# Ranking minibinder variants against a bacterial plasmid stabilization protein

Target, a bacterial plasmid stabilization system protein: MSNNLEYRILLTKQAKQLLKAIKDRREQSLIFKRLEKLKSEPEKQGKALTNELKGYRSIRAVGQRYRIVYQINDQNITVIIVAIGRRKQGDKNDVYEVMRSLLSEISQEEE

Starting minibinder, 77 residues: SDREIFLYAFFDAFIMFYIGFEKRPRELRFSDFLALFNRTYAPGLPPSVKRRFGEAATRREFEERKRLLVEAEEAEQ

Folding the sequences together gives this model.
Amino acid sequence: MSNNLEYRILLTKQAKQLLKAIKDRREQSLIFKRLEKLKSEPEKQGKALTNELKGYRSIRAVGQRYRIVYQINDQNITVIIVAIGRRKQGDKNDVYEVMRSLLSEISQEEE
Amino acid sequence: SDREIFLYAFFDAFIMFYIGFEKRPRELRFSDFLALFNRTYAPGLPPSVKRRFGEAATRREFEERKRLLVEAEEAEQ
């Protein structure tokens, strides 16, 4: 009964844009399947991020090629997908570098 | 282009339909998707896009996306 709690999945505008930019439709479909699995027990999947990304979690998709960065809102029973992209350590296009840049912009606009 | 405008609307509708409504790939029905698309997404399309991209174009995109999701589900077996 209570073990079947399902979270809604919402993608931010940026996450939708990142997903749309993946030209390989097969990879997109695999990412769709991975997102669906986040509906159940999202806090038990992937790993919690640290430092500037504290409060976010990430999971792997399409083998080890992609990361999905998300945040859990338990009050609304919602998983918010904030970034989707390849893991390229040391590269400015790396998904975590993209995420850091987005967070820096949001903090600056909030003043 | 009109095709890009159509595909963006289609993609947003498909995300809502597949992710938002908790359906398994094999259970996705075009009639259910089309009802959502026509009620919520199609009204915002320019008339030129609606003339060029009707139900047949929408069905082709839906069936391709459904096919790929079914393939992905079977590969997990």

The site was largely helical and positively charged, with target Lys20, Arg25, Arg26, Lys33 and Lys37 accompanying nonpolar residues such as Leu19 and Phe32. The starting binder met it mainly through helices 1 and 4. All structures and outcomes here were computed, and none was measured.

Each variant was compared with the baseline, the best design up to that point. Mutations always refer to the binder.

## 1. Tyr8Asp and Leu68Val

Tyr8, in helix 1, rested on target Lys20, and Leu68, in helix 4, on target Arg25. Predicted binding was essentially unchanged, so the starting design remained the baseline. Asp8 added a salt bridge to Lys20, while Val68 shifted to target Arg26, Ser29 and Leu30. Binder Tyr18 lost its hydrogen bond to target Glu36, so gains and losses may have cancelled.

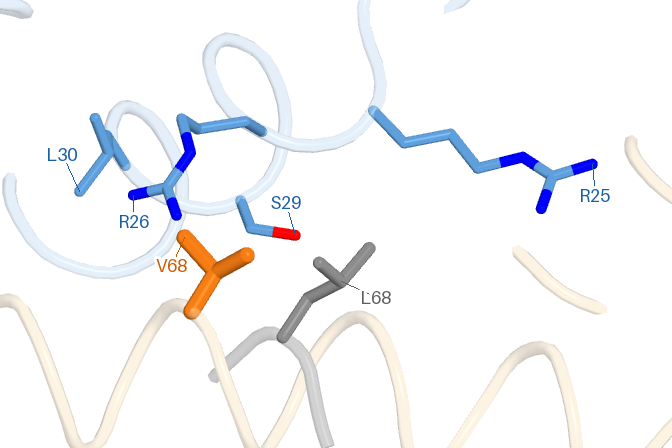
Leu68Val, with the old side chain in gray, the new one in orange and target Arg25, Arg26, Ser29 and Leu30 in blue. Each close-up shows one of several predicted models, with close polar atoms joined by dashes; the text follows the consensus of the predictions, so the two can differ.

## 2. Leu69Phe

Leu69, in helix 4, lay against target Ser29, Phe32 and Lys33. The mutation was predicted to weaken binding and was dropped. The model could not place this variant reliably, leaving its contacts unknown. A rigid aromatic ring may be too bulky for the space leucine filled.

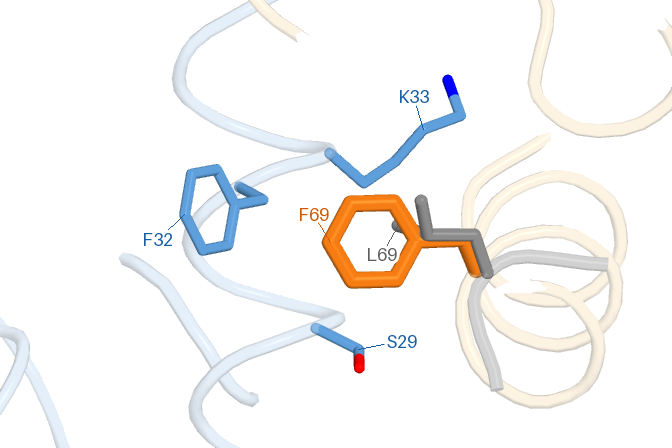
Leu69Phe beside target Ser29, Phe32 and Lys33.

## 3. Tyr8Ser and Phe11Leu

Both helix 1 residues touched target Lys20, and Phe11 also reached target Leu19 and Phe32. Predicted affinity increased greatly, and this variant became the baseline.

Ser8 hydrogen-bonded to Lys20, and binder Leu11 fitted against target Lys20, Gln28 and Phe32. Binder Phe14, Ile15 and Ile19 gained contacts with target Phe32, Leu19 and Glu36, respectively, although binder Tyr18 lost its hydrogen bond. Smaller side chains may have let the helix settle more snugly, but neither mutation was tested alone.

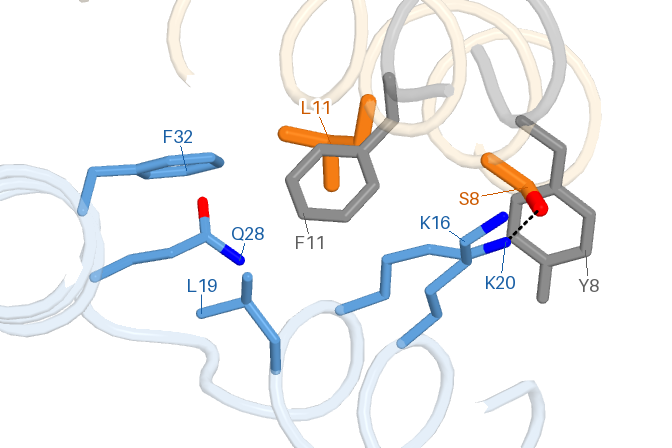
Phe11Leu and Tyr8Ser with target Lys16, Leu19, Lys20, Gln28 and Phe32.

## 4. Leu11Asp

Binder Leu11 sat among target Lys20, Gln28 and Phe32. With aspartate there, the design was less likely to bind, by the model, and leucine stayed. Asp11 kept the Lys20 contact and formed a salt bridge with target Arg25, but left Gln28 and Phe32. Binder Phe14 also lost Phe32. The new charge pair apparently could not repay the lost nonpolar packing.

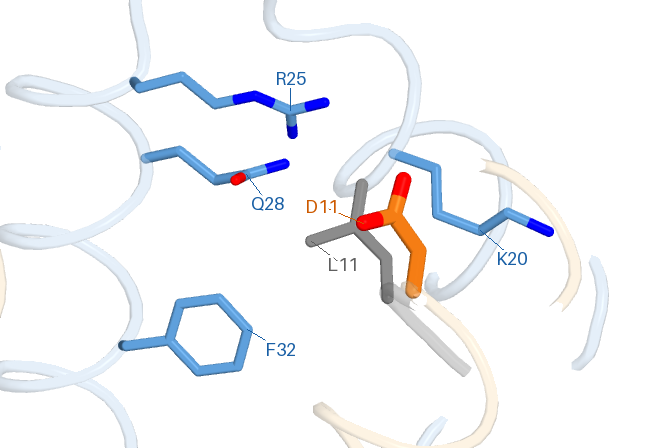
Leu11Asp among target Lys20, Arg25, Gln28 and Phe32.

## 5. Phe21Ser

Phe21, in the loop after helix 1, had no consistent contact with the target. Predicted binding was improved, and Ser21 joined the baseline. The new residue made a backbone hydrogen bond with target Lys39. Because the bond involved backbone, the benefit may have come from a small residue letting the loop approach, more than from the hydroxyl itself.

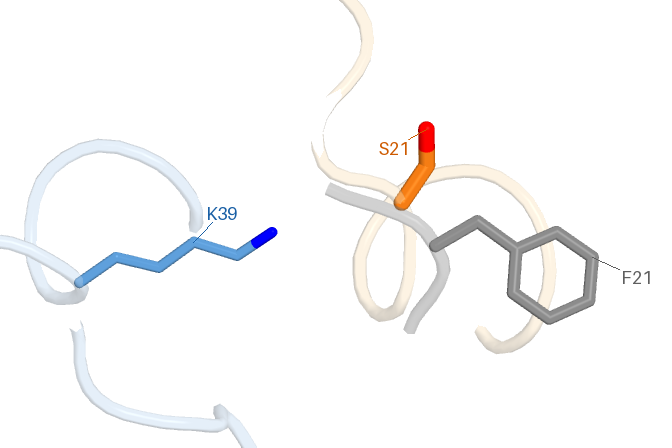
Phe21Ser near target Lys39.

## 6. Ile19Leu and Leu68Val

Ile19, in helix 1, touched target Ile9 and Phe32 and made a backbone hydrogen bond with target Lys39. Leu68 lay along target Arg25, Arg26 and Ser29. The pair was predicted to strengthen binding, and both mutations were carried forward.

Leu19 kept the hydrogen bond and Phe32 while trading Ile9 for target Leu35 and Glu36. Val68 exchanged Arg25 for target Leu30. Binder Ile15 gained target Leu11 and Lys16, and binder Ser8 now also packed against target Lys20. Leucine's branching may suit this patch better, since Leu68Val had appeared without a net gain in variant 1, but no variant isolated either mutation.

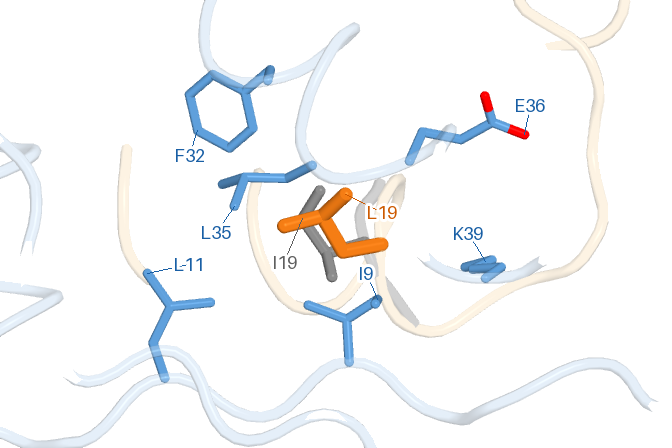
Ile19Leu with target Ile9, Leu11, Phe32, Leu35, Glu36 and Lys39.

## 7. Glu61Pro

Glu61, in helix 4, formed a salt bridge with target Arg25. Predicted affinity decreased, and the baseline was kept. Pro61 made no lasting target contact, and binder Ser8 and Ile15 lost some packing. Proline removes both the charge and a backbone hydrogen-bond donor, so a disturbed helix may have added to the cost of the missing bridge.

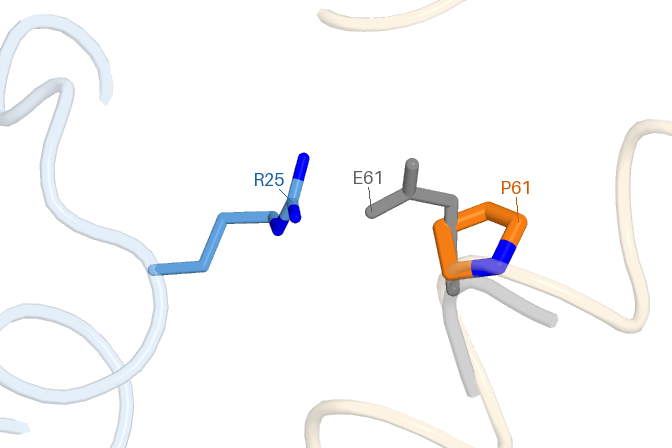
Glu61Pro beside target Arg25.

## 8. Glu4Asp and Ala72Leu

Glu4, in helix 1, only grazed target Lys23, as Ala72, in helix 4, did target Leu30 and Lys33. Predicted binding was reduced, and neither mutation was retained. Asp4 stayed peripheral. Leu72 packed against Leu30, but binder Val68 lost that residue and binder Leu69 lost target Phe32. The larger side chain may have displaced its neighbors, though an effect of Asp4 could not be excluded.

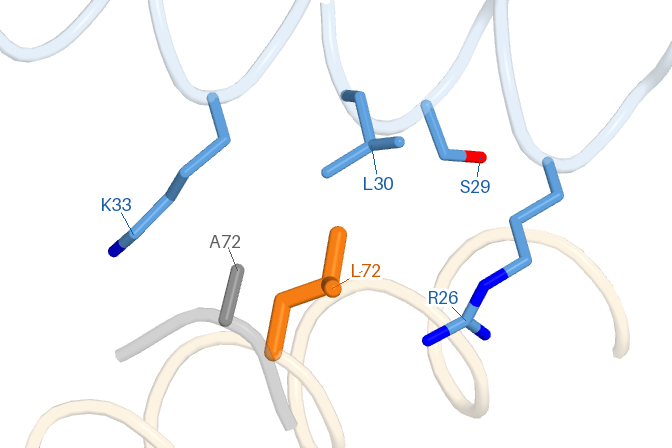
Ala72Leu with target Arg26, Ser29, Leu30 and Lys33.

## 9. Ser21Asp and Glu76Trp

Ser21 held the loop's backbone hydrogen bond to target Lys39, and Glu76, in helix 4, lay against target Lys37 in a salt bridge. By the model, this variant was far less likely to bind, and it was set aside. No dependable arrangement of the complex emerged. Tryptophan cannot replace the charge pair, which is one plausible cause, but the loop mutation may also have contributed.

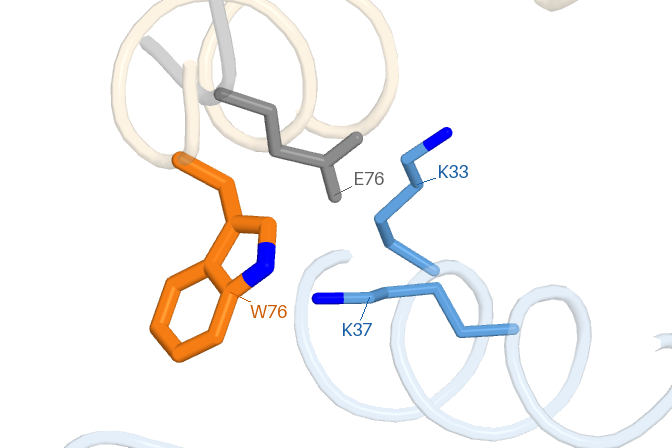
Glu76Trp laid onto the baseline's pose, with target Lys33 and Lys37.

## 10. Leu11Glu and Arg65Lys

Binder Leu11 contacted target Lys20, Gln28 and Phe32. Arg65, in helix 4, hydrogen-bonded to Gln28 near the like charge of target Arg25. Predicted affinity decreased sharply, so the baseline stood.

Glu11 gained a salt bridge to Arg25 but gave up Gln28 and Phe32, while Lys65 reproduced arginine's contacts. The resemblance to variant 4 suggested that an acid at position 11 was again costly, although the two mutations were not separated.

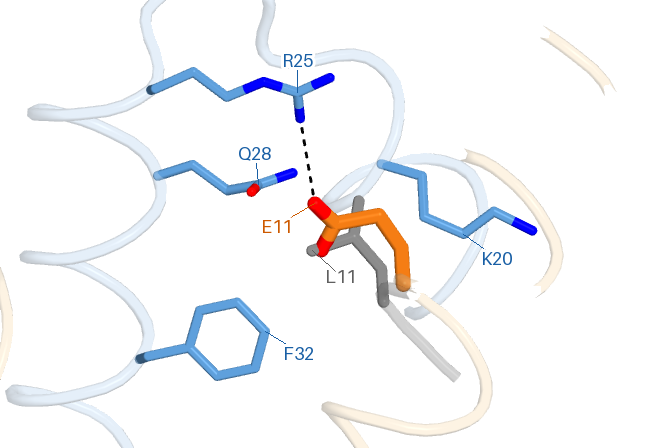
Leu11Glu among target Lys20, Arg25, Gln28 and Phe32.

## 11. Ser8Trp and Leu69His

Ser8 hydrogen-bonded to target Lys20, and Leu69 leaned on target Phe32 and Lys33. Together the mutations were predicted to weaken binding greatly, and both were discarded. The modelled complex was too uncertain to assign contacts. Variants 2 and 3 had also favored designs without rings at these positions, so crowding at either was plausible.

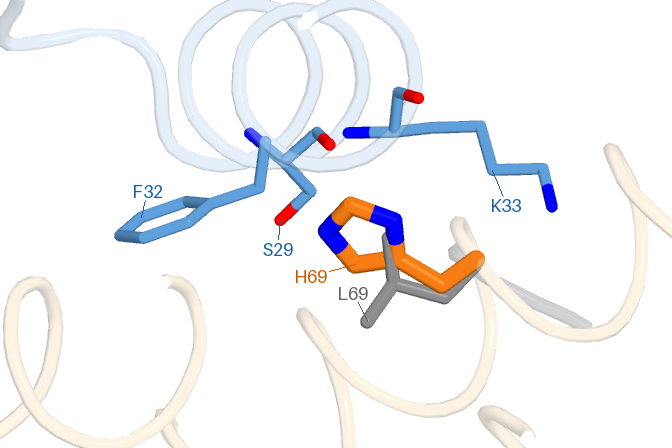
Leu69His overlaid on the baseline's pose, with target Ser29, Phe32 and Lys33.

## 12. Ser21Gln and Arg60Trp

Ser21 linked the loop to target Lys39, whereas Arg60, in helix 4, had no regular partner on the target. Predicted binding was much reduced, and the pair was not kept. The binder's placement was unreliable, so contacts offered no explanation. A preference for a small residue at position 21 would fit variants 5 and 9, but Trp60 could also have been responsible.

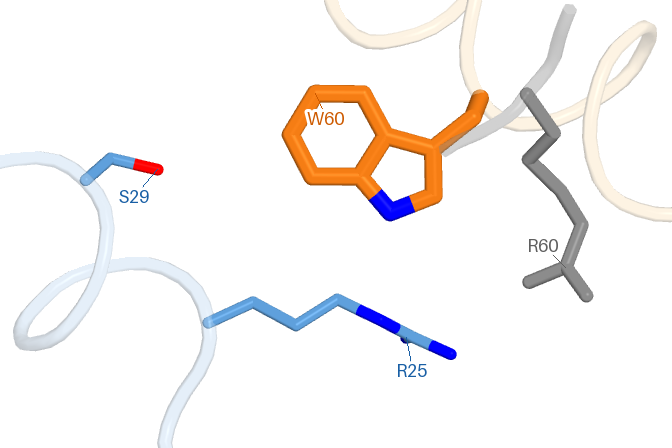
Arg60Trp laid onto the baseline's pose, with target Arg25 and Ser29.

## 13. Leu11Thr and Leu19Pro

Both binder leucines touched target Phe32, with Leu11 also meeting target Lys20 and Gln28, and Leu19 target Leu35 and Glu36. A large decrease in predicted affinity left the baseline in place. Thr11 retained only Lys20, and Pro19 only the backbone hydrogen bond to target Lys39. Binder Glu64 and Glu73 also lost salt bridges. Reduced nonpolar packing, perhaps with distortion of helix 1, probably unsettled the wider interface.

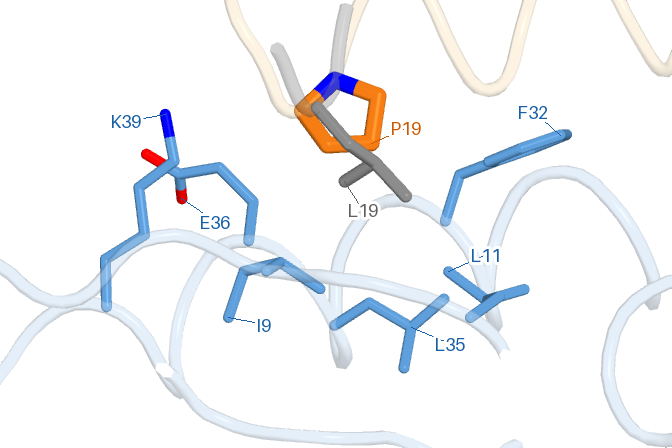
Leu19Pro with target Ile9, Leu11, Phe32, Leu35, Glu36 and Lys39.

## 14. Glu22Pro and Leu36Tyr

Loop residue Glu22 touched target Glu6 despite their like charges, and Leu36, in helix 2, had no persistent target contact. The model rated this variant far less likely to bind, and it was dropped.

Neither new residue engaged the target steadily. Binder Leu19 swapped target Phe32 for Ile9, and binder Ser8 and Ile15 lost some packing. Any relief of charge repulsion may have been outweighed by a stiffer loop or altered packing within the binder.

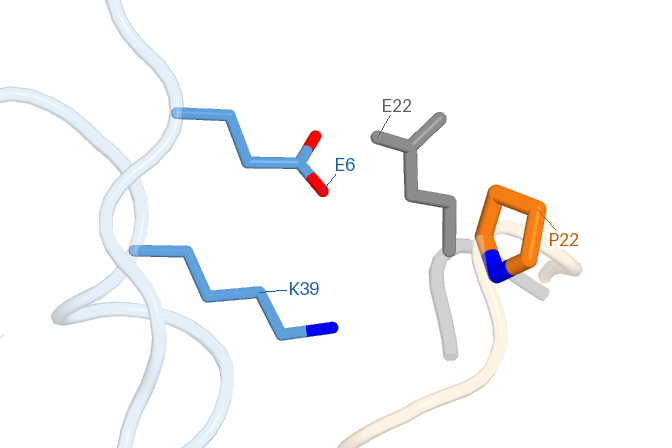
Glu22Pro near target Glu6 and Lys39.

## 15. Glu73Lys

Glu73, in helix 4, formed a salt bridge with target Lys33. Reversing its charge was predicted to weaken binding severely, so glutamate stayed. Lys73 scarcely reached Lys33, and binder Ser8, Ile15 and Leu69 lost contacts. Turning attraction into repulsion probably loosened the fit of both helices.

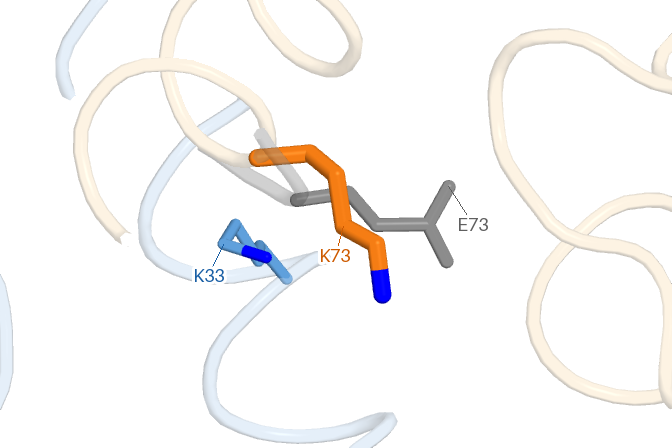
Glu73Lys beside target Lys33.

## 16. Phe14Leu and Glu71Ser

Phe14, in helix 1, rested against target Phe32, and Glu71, in helix 4, formed a salt bridge with target Arg26. Predicted binding was greatly reduced, and neither mutation was adopted. The model gave no trustworthy complex. Losing the aromatic contact, the charge pair or both could account for the result.

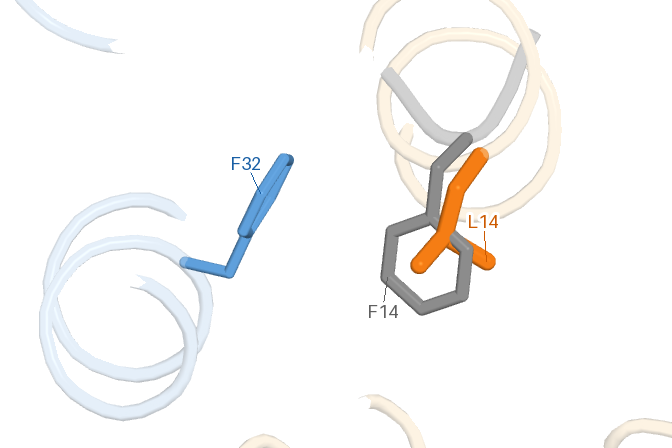
Phe14Leu overlaid on the baseline's pose, with target Phe32.

## The best design and what the target favors

Variant 6 ranked highest, with predicted binding greatly improved over the start. It carried Tyr8Ser, Phe11Leu, Ile19Leu, Phe21Ser and Leu68Val.

Final sequence: SDREIFLSAFLDAFIMFYLGSEKRPRELRFSDFLALFNRTYAPGLPPSVKRRFGEAATRREFEERKRVLVEAEEAEQ

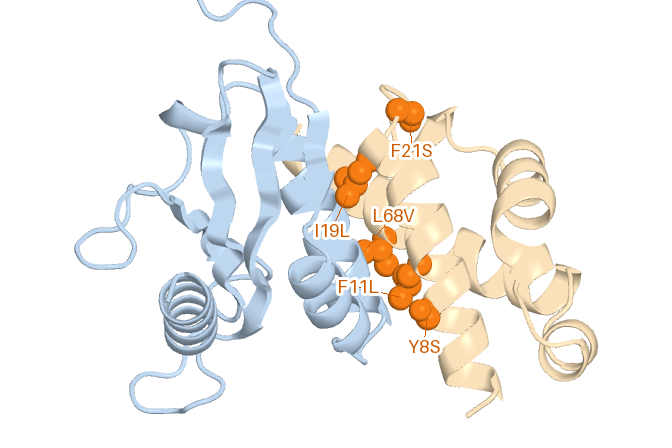
The whole final complex, with the target in pale blue, the binder in pale orange and side chains that differ from the start as orange spheres.

The predictions favor a nonpolar core around target Phe32, supplied by binder Leu11, Phe14, Ile15, Tyr18, Leu19 and Leu69, with Val68 alongside on target Leu30. They also favor small polar residues at binder positions 8 and 21, allowing hydrogen bonds with target Lys20 and Lys39.

Around that core, the favored design answers the target's positive charges with acids. Binder Asp12 pairs with target Lys20, Glu61 and Glu64 with target Arg25, and Glu71, Glu73 and Glu76 with target Arg26, Lys33 and Lys37, respectively.

Single mutations argue against aspartate at binder position 11, phenylalanine at 21 or 69, proline at 61 and a positive charge at 73. Paired mutations add less certain warnings against bulk at 8 or 72, proline at 19 or 22, and removing the acids at 71 or 76. Overall, the predictions favor salt bridges that accompany the nonpolar packing over those gained at its expense.